Student: The target is a cupin domain-containing protein from Haloferacales, possibly a single domain of it: MSNGNTPVIKSGDSIEYTPVNAASGLSKGVLLDERDGAPHFALRRFTLAAQSEVPAHTNEVEHEQYVLDGTYLVGIRDPETGEETEHVVSAGDAILIPAGTVHWYRNETDTAGAFLCAVPHGEDSIELVTE

The starting minibinder is: GHHHHSAAVQALLKKAKKQRKAVEKLVKQKGLFSKSSARLIRRILKIMERVEKKLEKGGLSRAQYRRAMANLARIMKNLAKFVKSQLSAAQRQQ

Structure prediction before any mutation:
């Protein structure tokens, strides 16, 4: 494990991508995290498969996202009013999902979407919401 | 109030409605888009129309107007980009 003072450069080809258990259309690649000596947040890349959905869920930490590819929908439930809105996003758009915010994704196209995701410390846990 | 629409809001609404109507015509053309692409386009058009109506209804603060305007502009950009990509794909099918 390198310390936080040692620069790290990784080949994109070396990144392992694994399915996210709660969301069969979503795969996750950890680009950089504390195992590389990053002390404050992890950088991940996600692929959202064609014709897939990620059900409504929350996360324990905020997610900062940058869309790399594709056009898909991000659903958000207002935490105070319960109003649900969907937002179309495409490459170059940025998204902030605060901790505890109910959200979902819907890729109804024939091509995969992809986004970067930065999160503070530790594992990203997903809590599904059935309502 | 709602009768104080700025020229910028009115211009954006005019452009948005023109784009939405043009895309509505395109999505109705048989075989131009896949079923999945047409479904997403129609969903985006509905989202777009809701934001248009919010701006038309008025009663928004200056900050709320700015956010709704930015939102509408982003929808217009993403719709155009998606439609363009799907038209290029359809042309390759011919």
């Amino acid at each position: 494990m390198s310390n936080g003072n040692t620069p790290v450069i990784k080949s994109g080809d070396s990144i392992e991508y694994t399915p996210v258990n709660a969301a069969s259309g979503l795969s996750k690649g950890v680009l950089l995290d504390e195992r590389d000596g990053a002390p404050h947040f992890a950088l991940r890349r996600f692929t959202l498969a064609a014709q897939s959905e990620v059900p409504a869920h929350t996360n324990e930490v905020e997610h900062e996202q940058y869309v790399l590819d594709g056009t898909y929908l991000v659903g958000i439930r207002d935490p105070e009013t319960g109003e649900e809105t969907e937002h179309v996003v495409s490459a170059g758009d940025a998204i902030l999902i605060p901790a505890g915010t109910v959200h979902w994704y819907r890729n109804e196209t024939d091509t995969a979407g992809a986004f970067l995701c930065a999160v503070p410390h530790g594992e990203d846990s997903i809590e599904l919401v059935t309502e | 109030g709602h009768h104080h629409h700025s020229a910028a809001v009115q211009a954006l609404l005019k452009k948005a409605k023109k784009q939405r109507k043009a895309v509505e015509k395109l999505v109705k053309q048989k075989g131009l888009f896949s079923k999945s692409s047409a479904r997403l386009i129609r969903r985006i058009l509905k989202i777009m129309e809701r934001v248009e109506k919010k701006l038309e209804k008025g009663g928004l603060s200056r900050a709320q107007y700015r956010r709704a305007m930015a939102n509408l502009a982003r929808i217009m950009k993403n719709l155009a980009k998606f439609v363009k990509s799907q038209l290029s794909a359809a042309q390759r099918q011919q």

Tutor: All structures and binding effects discussed here are computed rather than measured.

Student: What does the binder mutation R43K do?

Tutor: It leaves predicted binding about the same, so the starting design remains the parent. R43, on the binder's second helix, rests against target L73 and forms salt bridges with E86 and E108, close to the like-charged R106. Lysine gives up L73 and E86 but keeps the E108 bridge, which may be enough.

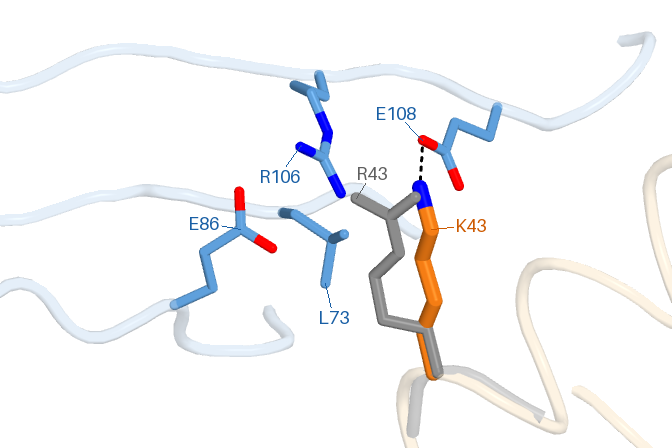
R43K near target L73, E86, R106 and E108, with the old side chain gray, the new one orange and target residues blue. Each close-up shows one of several predicted models, with close polar atoms joined by dashes; some don't hold up in repeat predictions, and the text doesn't count them.

Student: How about L40I with R43E?

Tutor: This mutant underperforms badly in silico, with no reliable bound arrangement. In the parent, L40 shares target L73 with R43, one helical turn away. Isoleucine branches closer to the backbone and may fit differently, while glutamate could repel target E86 and E108. Either mutation might be responsible.

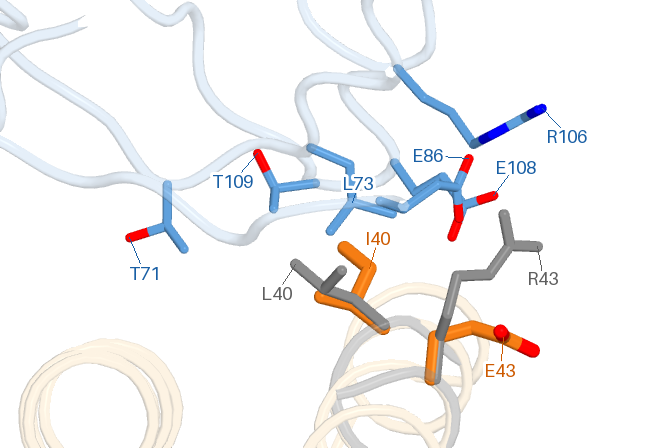
L40I and R43E overlaid on the parent's pose, near target L73, E86, R106 and E108.

Student: And F82V, on the third helix?

Tutor: It is predicted to weaken binding sharply, and the binder's placement becomes uncertain. The F82 ring lies against target T71 and T109. Valine is also hydrophobic, but probably too short to fill that space.

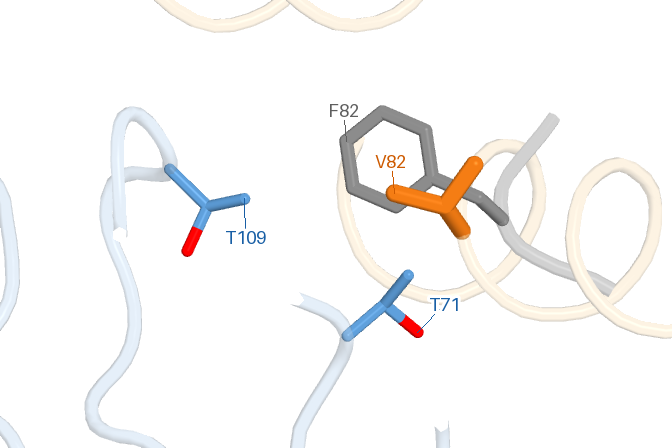
F82V beside target T71 and T109.

Student: What about L40F together with F82M?

Tutor: The pair performs much like the parent in silico and is not kept. Where L40 touches only target L73, F40 also reaches T71, Y72, E108 and T109. M82 retains the phenylalanine's partners, though binder I47 loses touch with target E86. The net result could hide opposing effects.

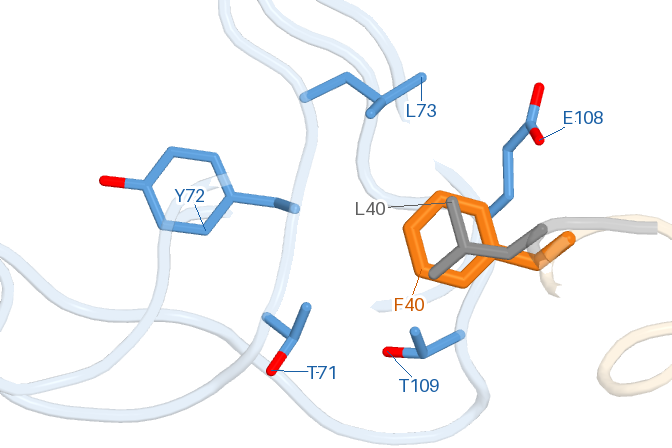
L40F among target T71, Y72, L73, E108 and T109.

Student: What does L40F do alone?

Tutor: It outperforms the parent in silico by a wide margin and becomes the new parent. The ring spreads across target T71, L73, E108 and T109, apparently covering surface that leucine leaves bare. Binder R43 now nestles against target E108, while F82 loses T71. By comparison, F82M seems to cancel this gain in the previous mutant, perhaps because a flexible chain replaces a rigid ring.

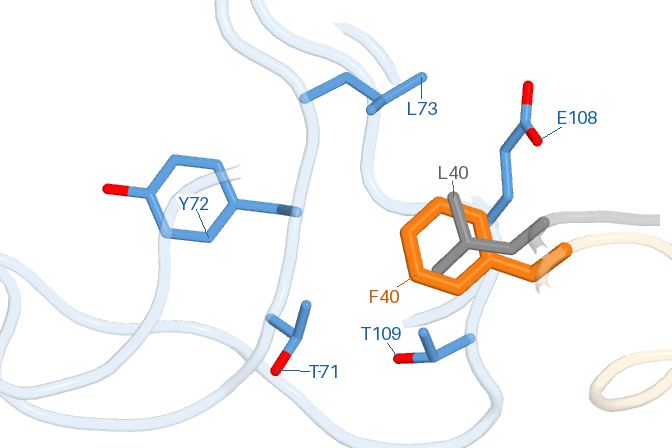
L40F with target T71, Y72, L73, E108 and T109.

Student: What happens with V9A and Q29R?

Tutor: Predicted binding is essentially unchanged, and the parent stays. Position 9 is on the binder's first helix and 29 is in a loop. Neither has a lasting target contact before or after.

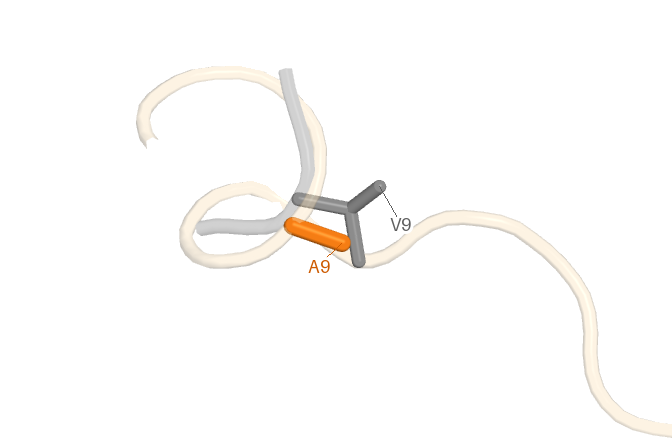
V9A, with no target residue near enough to draw.

Student: And F40Y?

Tutor: Here the mutant underperforms heavily in silico. Y40 still lies against target T71, L73 and T109, and adds hydrogen bonds to T71 and the Y72 backbone. However, both it and binder R43 stop packing against target E108. The hydroxyl may displace the ring, or cost more to strip of water than its new bonds repay.

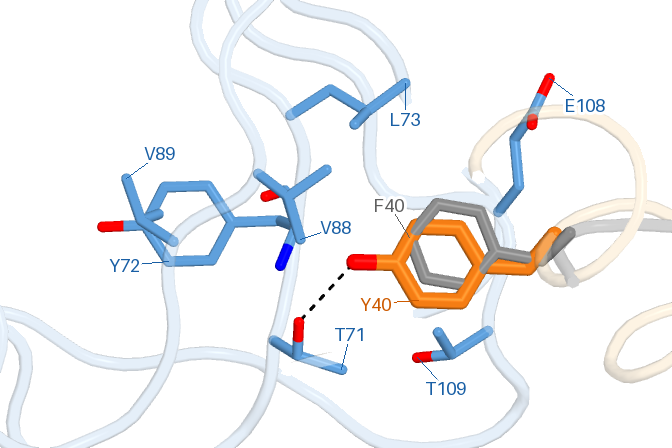
F40Y near target T71, Y72, L73, E108 and T109.

Student: How does I47V with N78I fare?

Tutor: It is predicted to weaken binding. On the second helix, I47 presses against target L73, which the shorter valine only grazes. On the third, N78 hydrogen-bonds to target S90, D93 and the V88 backbone. Isoleucine sits against V88, V89 and S90 but cannot make those bonds. Binder K81 also loses its bond to the target's A91 backbone, and new links from binder R74 to V88 and D93 apparently fail to compensate. Either mutation could contribute.

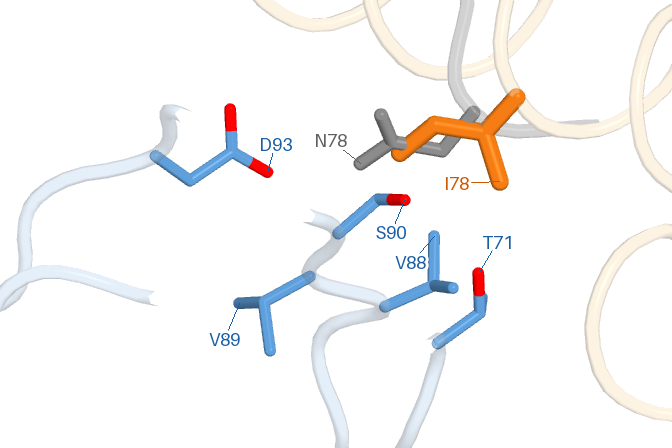
N78I near target T71, V88, V89, S90 and D93.

Student: What about I44K and K54R, both on the second helix?

Tutor: A large weakening of binding is predicted, with no dependable docking position. I44 makes a hydrophobic contact with target V88, whereas K54 merely brushes target E83. Burying a charge against valine is the likelier problem, although the mutations are not separated.

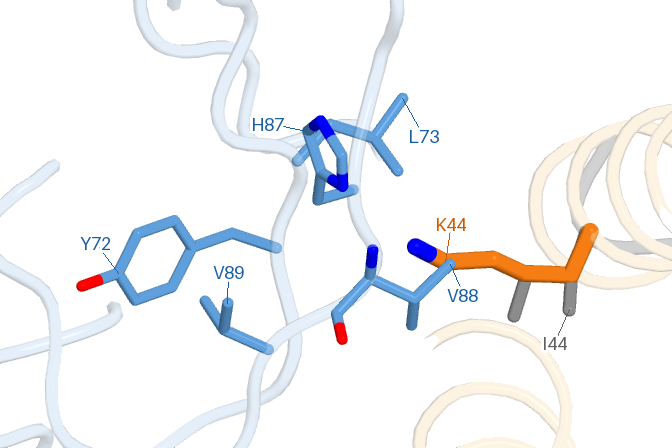
I44K overlaid on the parent's pose, near target L73, H87, V88 and V89.

Student: And I44V with N78F?

Tutor: This combination falls far short of the parent in silico. V44 no longer holds onto target V88. F78 leans on target T71 and V88 but gives up the asparagine's hydrogen bonds, while binder K81 and F82 lose target A91 and T109, respectively. Lost packing and lost polar bonds are both plausible causes.

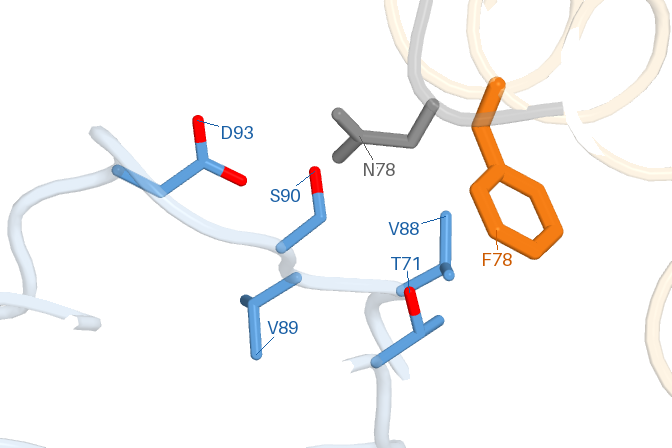
N78F near target T71, V88, V89, S90 and D93.

Student: What comes of F40H with R43E?

Tutor: Together they are predicted to weaken binding greatly. H40 touches target L73 and T109 and bonds to the T71 backbone, but its smaller, polar ring loses E108. E43 forms a salt bridge with target R106, yet now faces the like-charged E108, formerly the arginine's partner. Both mutants containing R43E fare poorly, but each carries a mutation at 40 too, so the charge reversal is only a suspect.

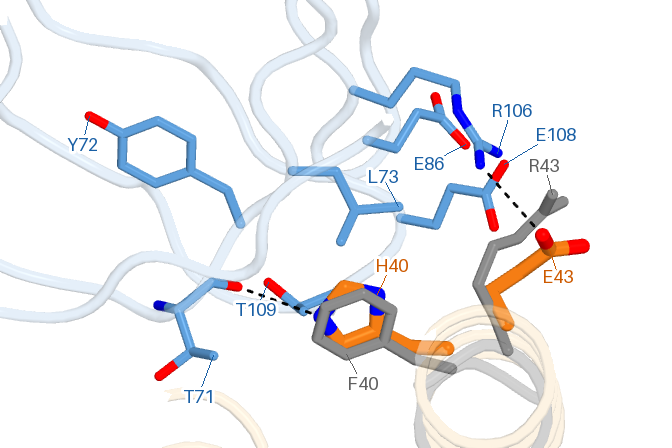
F40H and R43E near target T71, L73, R106, E108 and T109.

Student: How about K53R and N71H?

Tutor: This mutant outperforms the parent in silico and takes its place. On the binder's third helix, N71 only skims target H87. H71 packs against that histidine and hydrogen-bonds to it and to the target's E86 backbone. Binder R74 also gains a bond to H87, and binder K81 and F82 settle against target S90 and T71, respectively. Position 53 has no persistent contact either way, so N71H is the likelier contributor, though it is not tested alone.

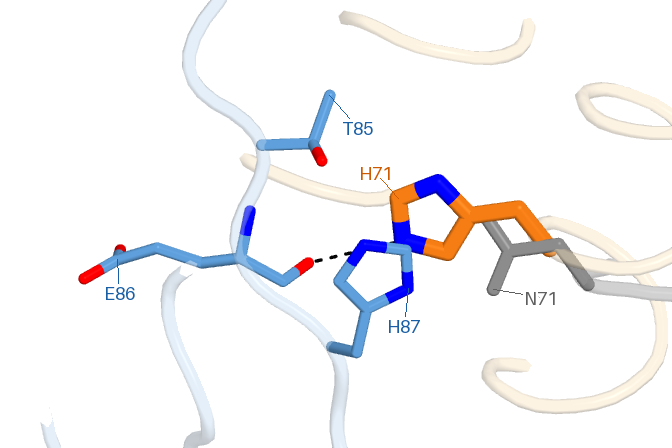
N71H beside target T85, E86 and H87.

Student: What does F82Y do?

Tutor: Predicted binding hardly moves, so it is not adopted. Tyrosine keeps the ring against target T71 and T109, and binder R43 picks up a salt bridge to target E86. Position 82 seems to have room for a hydroxyl, unlike position 40.

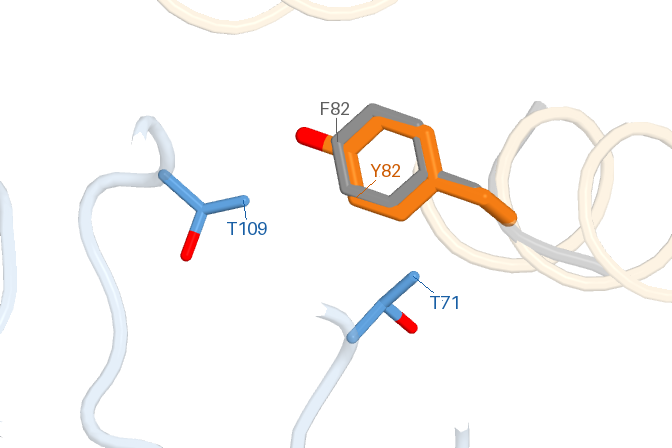
F82Y beside target T71 and T109.

Student: And L13I?

Tutor: It matches the parent in silico and is set aside. Neither side chain at this first-helix position engages the target consistently.

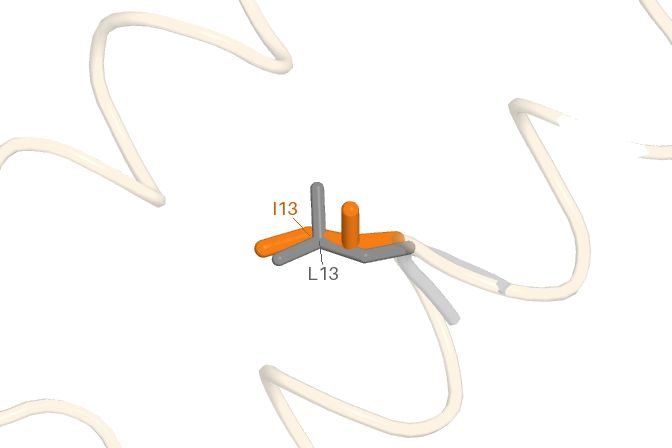
L13I, with no target residue within drawing range.

Student: What about N78H with A89K?

Tutor: The mutant underperforms in silico. H78 keeps the packing against target V88 and V89 and the bonds to S90 and D93, but loses the V88 backbone bond. Nearby, binder K77 loses its salt bridge to target D93, and binder K81 lets go of S90 and A91. The bulkier ring may disturb this network. Binder position 89 has no stable contact either way, but an effect of A89K cannot be excluded.

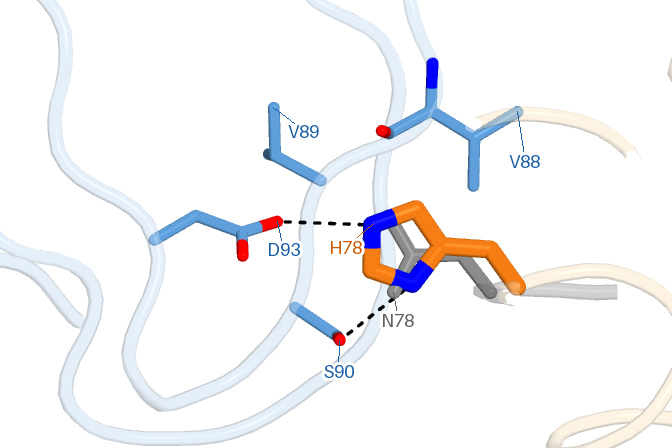
N78H near target V88, V89, S90 and D93.

Student: And K46R with R74D?

Tutor: There is little predicted change, and the parent stands. Position 46 stays out of regular contact. D74 drops the arginine's hydrogen bond to target H87, suggesting that bond is dispensable. Binder H71 gains a contact with target T85, while binder K81 stops packing against target S90.

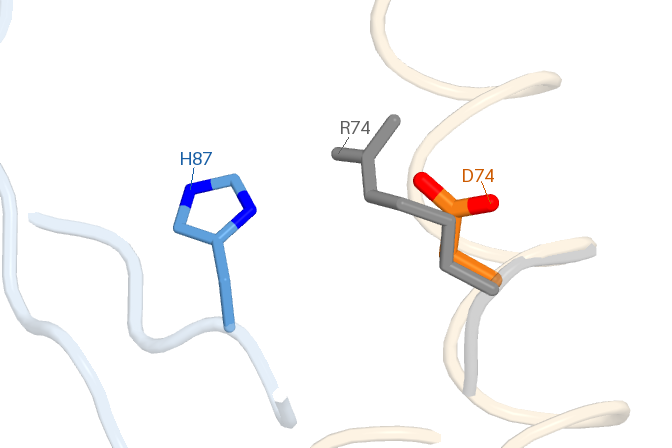
R74D near target H87.

Student: Which design is best overall?

Tutor: The one carrying L40F, K53R and N71H, which far outperforms the start in silico and has a confidently modelled interface: GHHHHSAAVQALLKKAKKQRKAVEKLVKQKGLFSKSSARFIRRILKIMERVERKLEKGGLSRAQYRRAMAHLARIMKNLAKFVKSQLSAAQRQQ

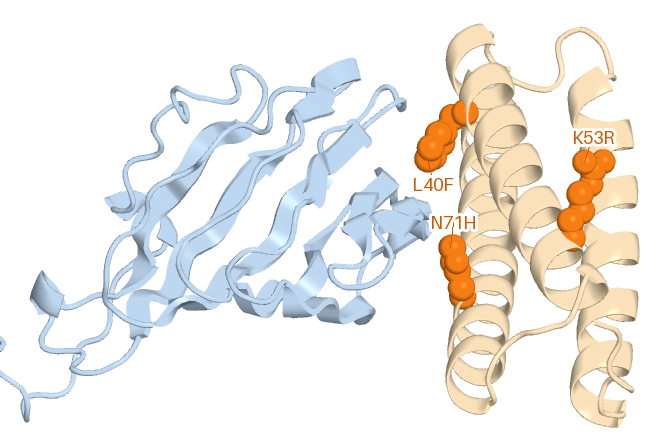
The final complex, with the target pale blue, the binder pale orange and side chains differing from the start as orange spheres.

Student: So what does this target want from a binder?

Tutor: The predictions favor two helices laid across its strands and adjoining loops. The clearest preference is phenylalanine at binder position 40, covering target T71, Y72, L73, E108 and T109. Position 82 favors an aromatic ring, phenylalanine or tyrosine, against target T71 and T109. Isoleucines at 44 and 47 appear to suit target V88 and L73, though that evidence comes from paired mutations.

Around this hydrophobic center, the models favor arginine or lysine at binder 43 facing target E108, probably histidine at 71 against target H87, and a compact asparagine at 78 bonding to target S90, D93 and the V88 backbone. Binder S36, K54, K77 and K81 add polar links to target D110, E83, D93 and A91, respectively, though their individual value is unknown.

The predictions argue against tyrosine at binder 40 and valine or methionine at 82. More tentatively, they discourage other replacements for F40, an acid at 43, a charge at 44, shorter side chains at 44 or 47, and replacing N78 with anything hydrophobic or bulky.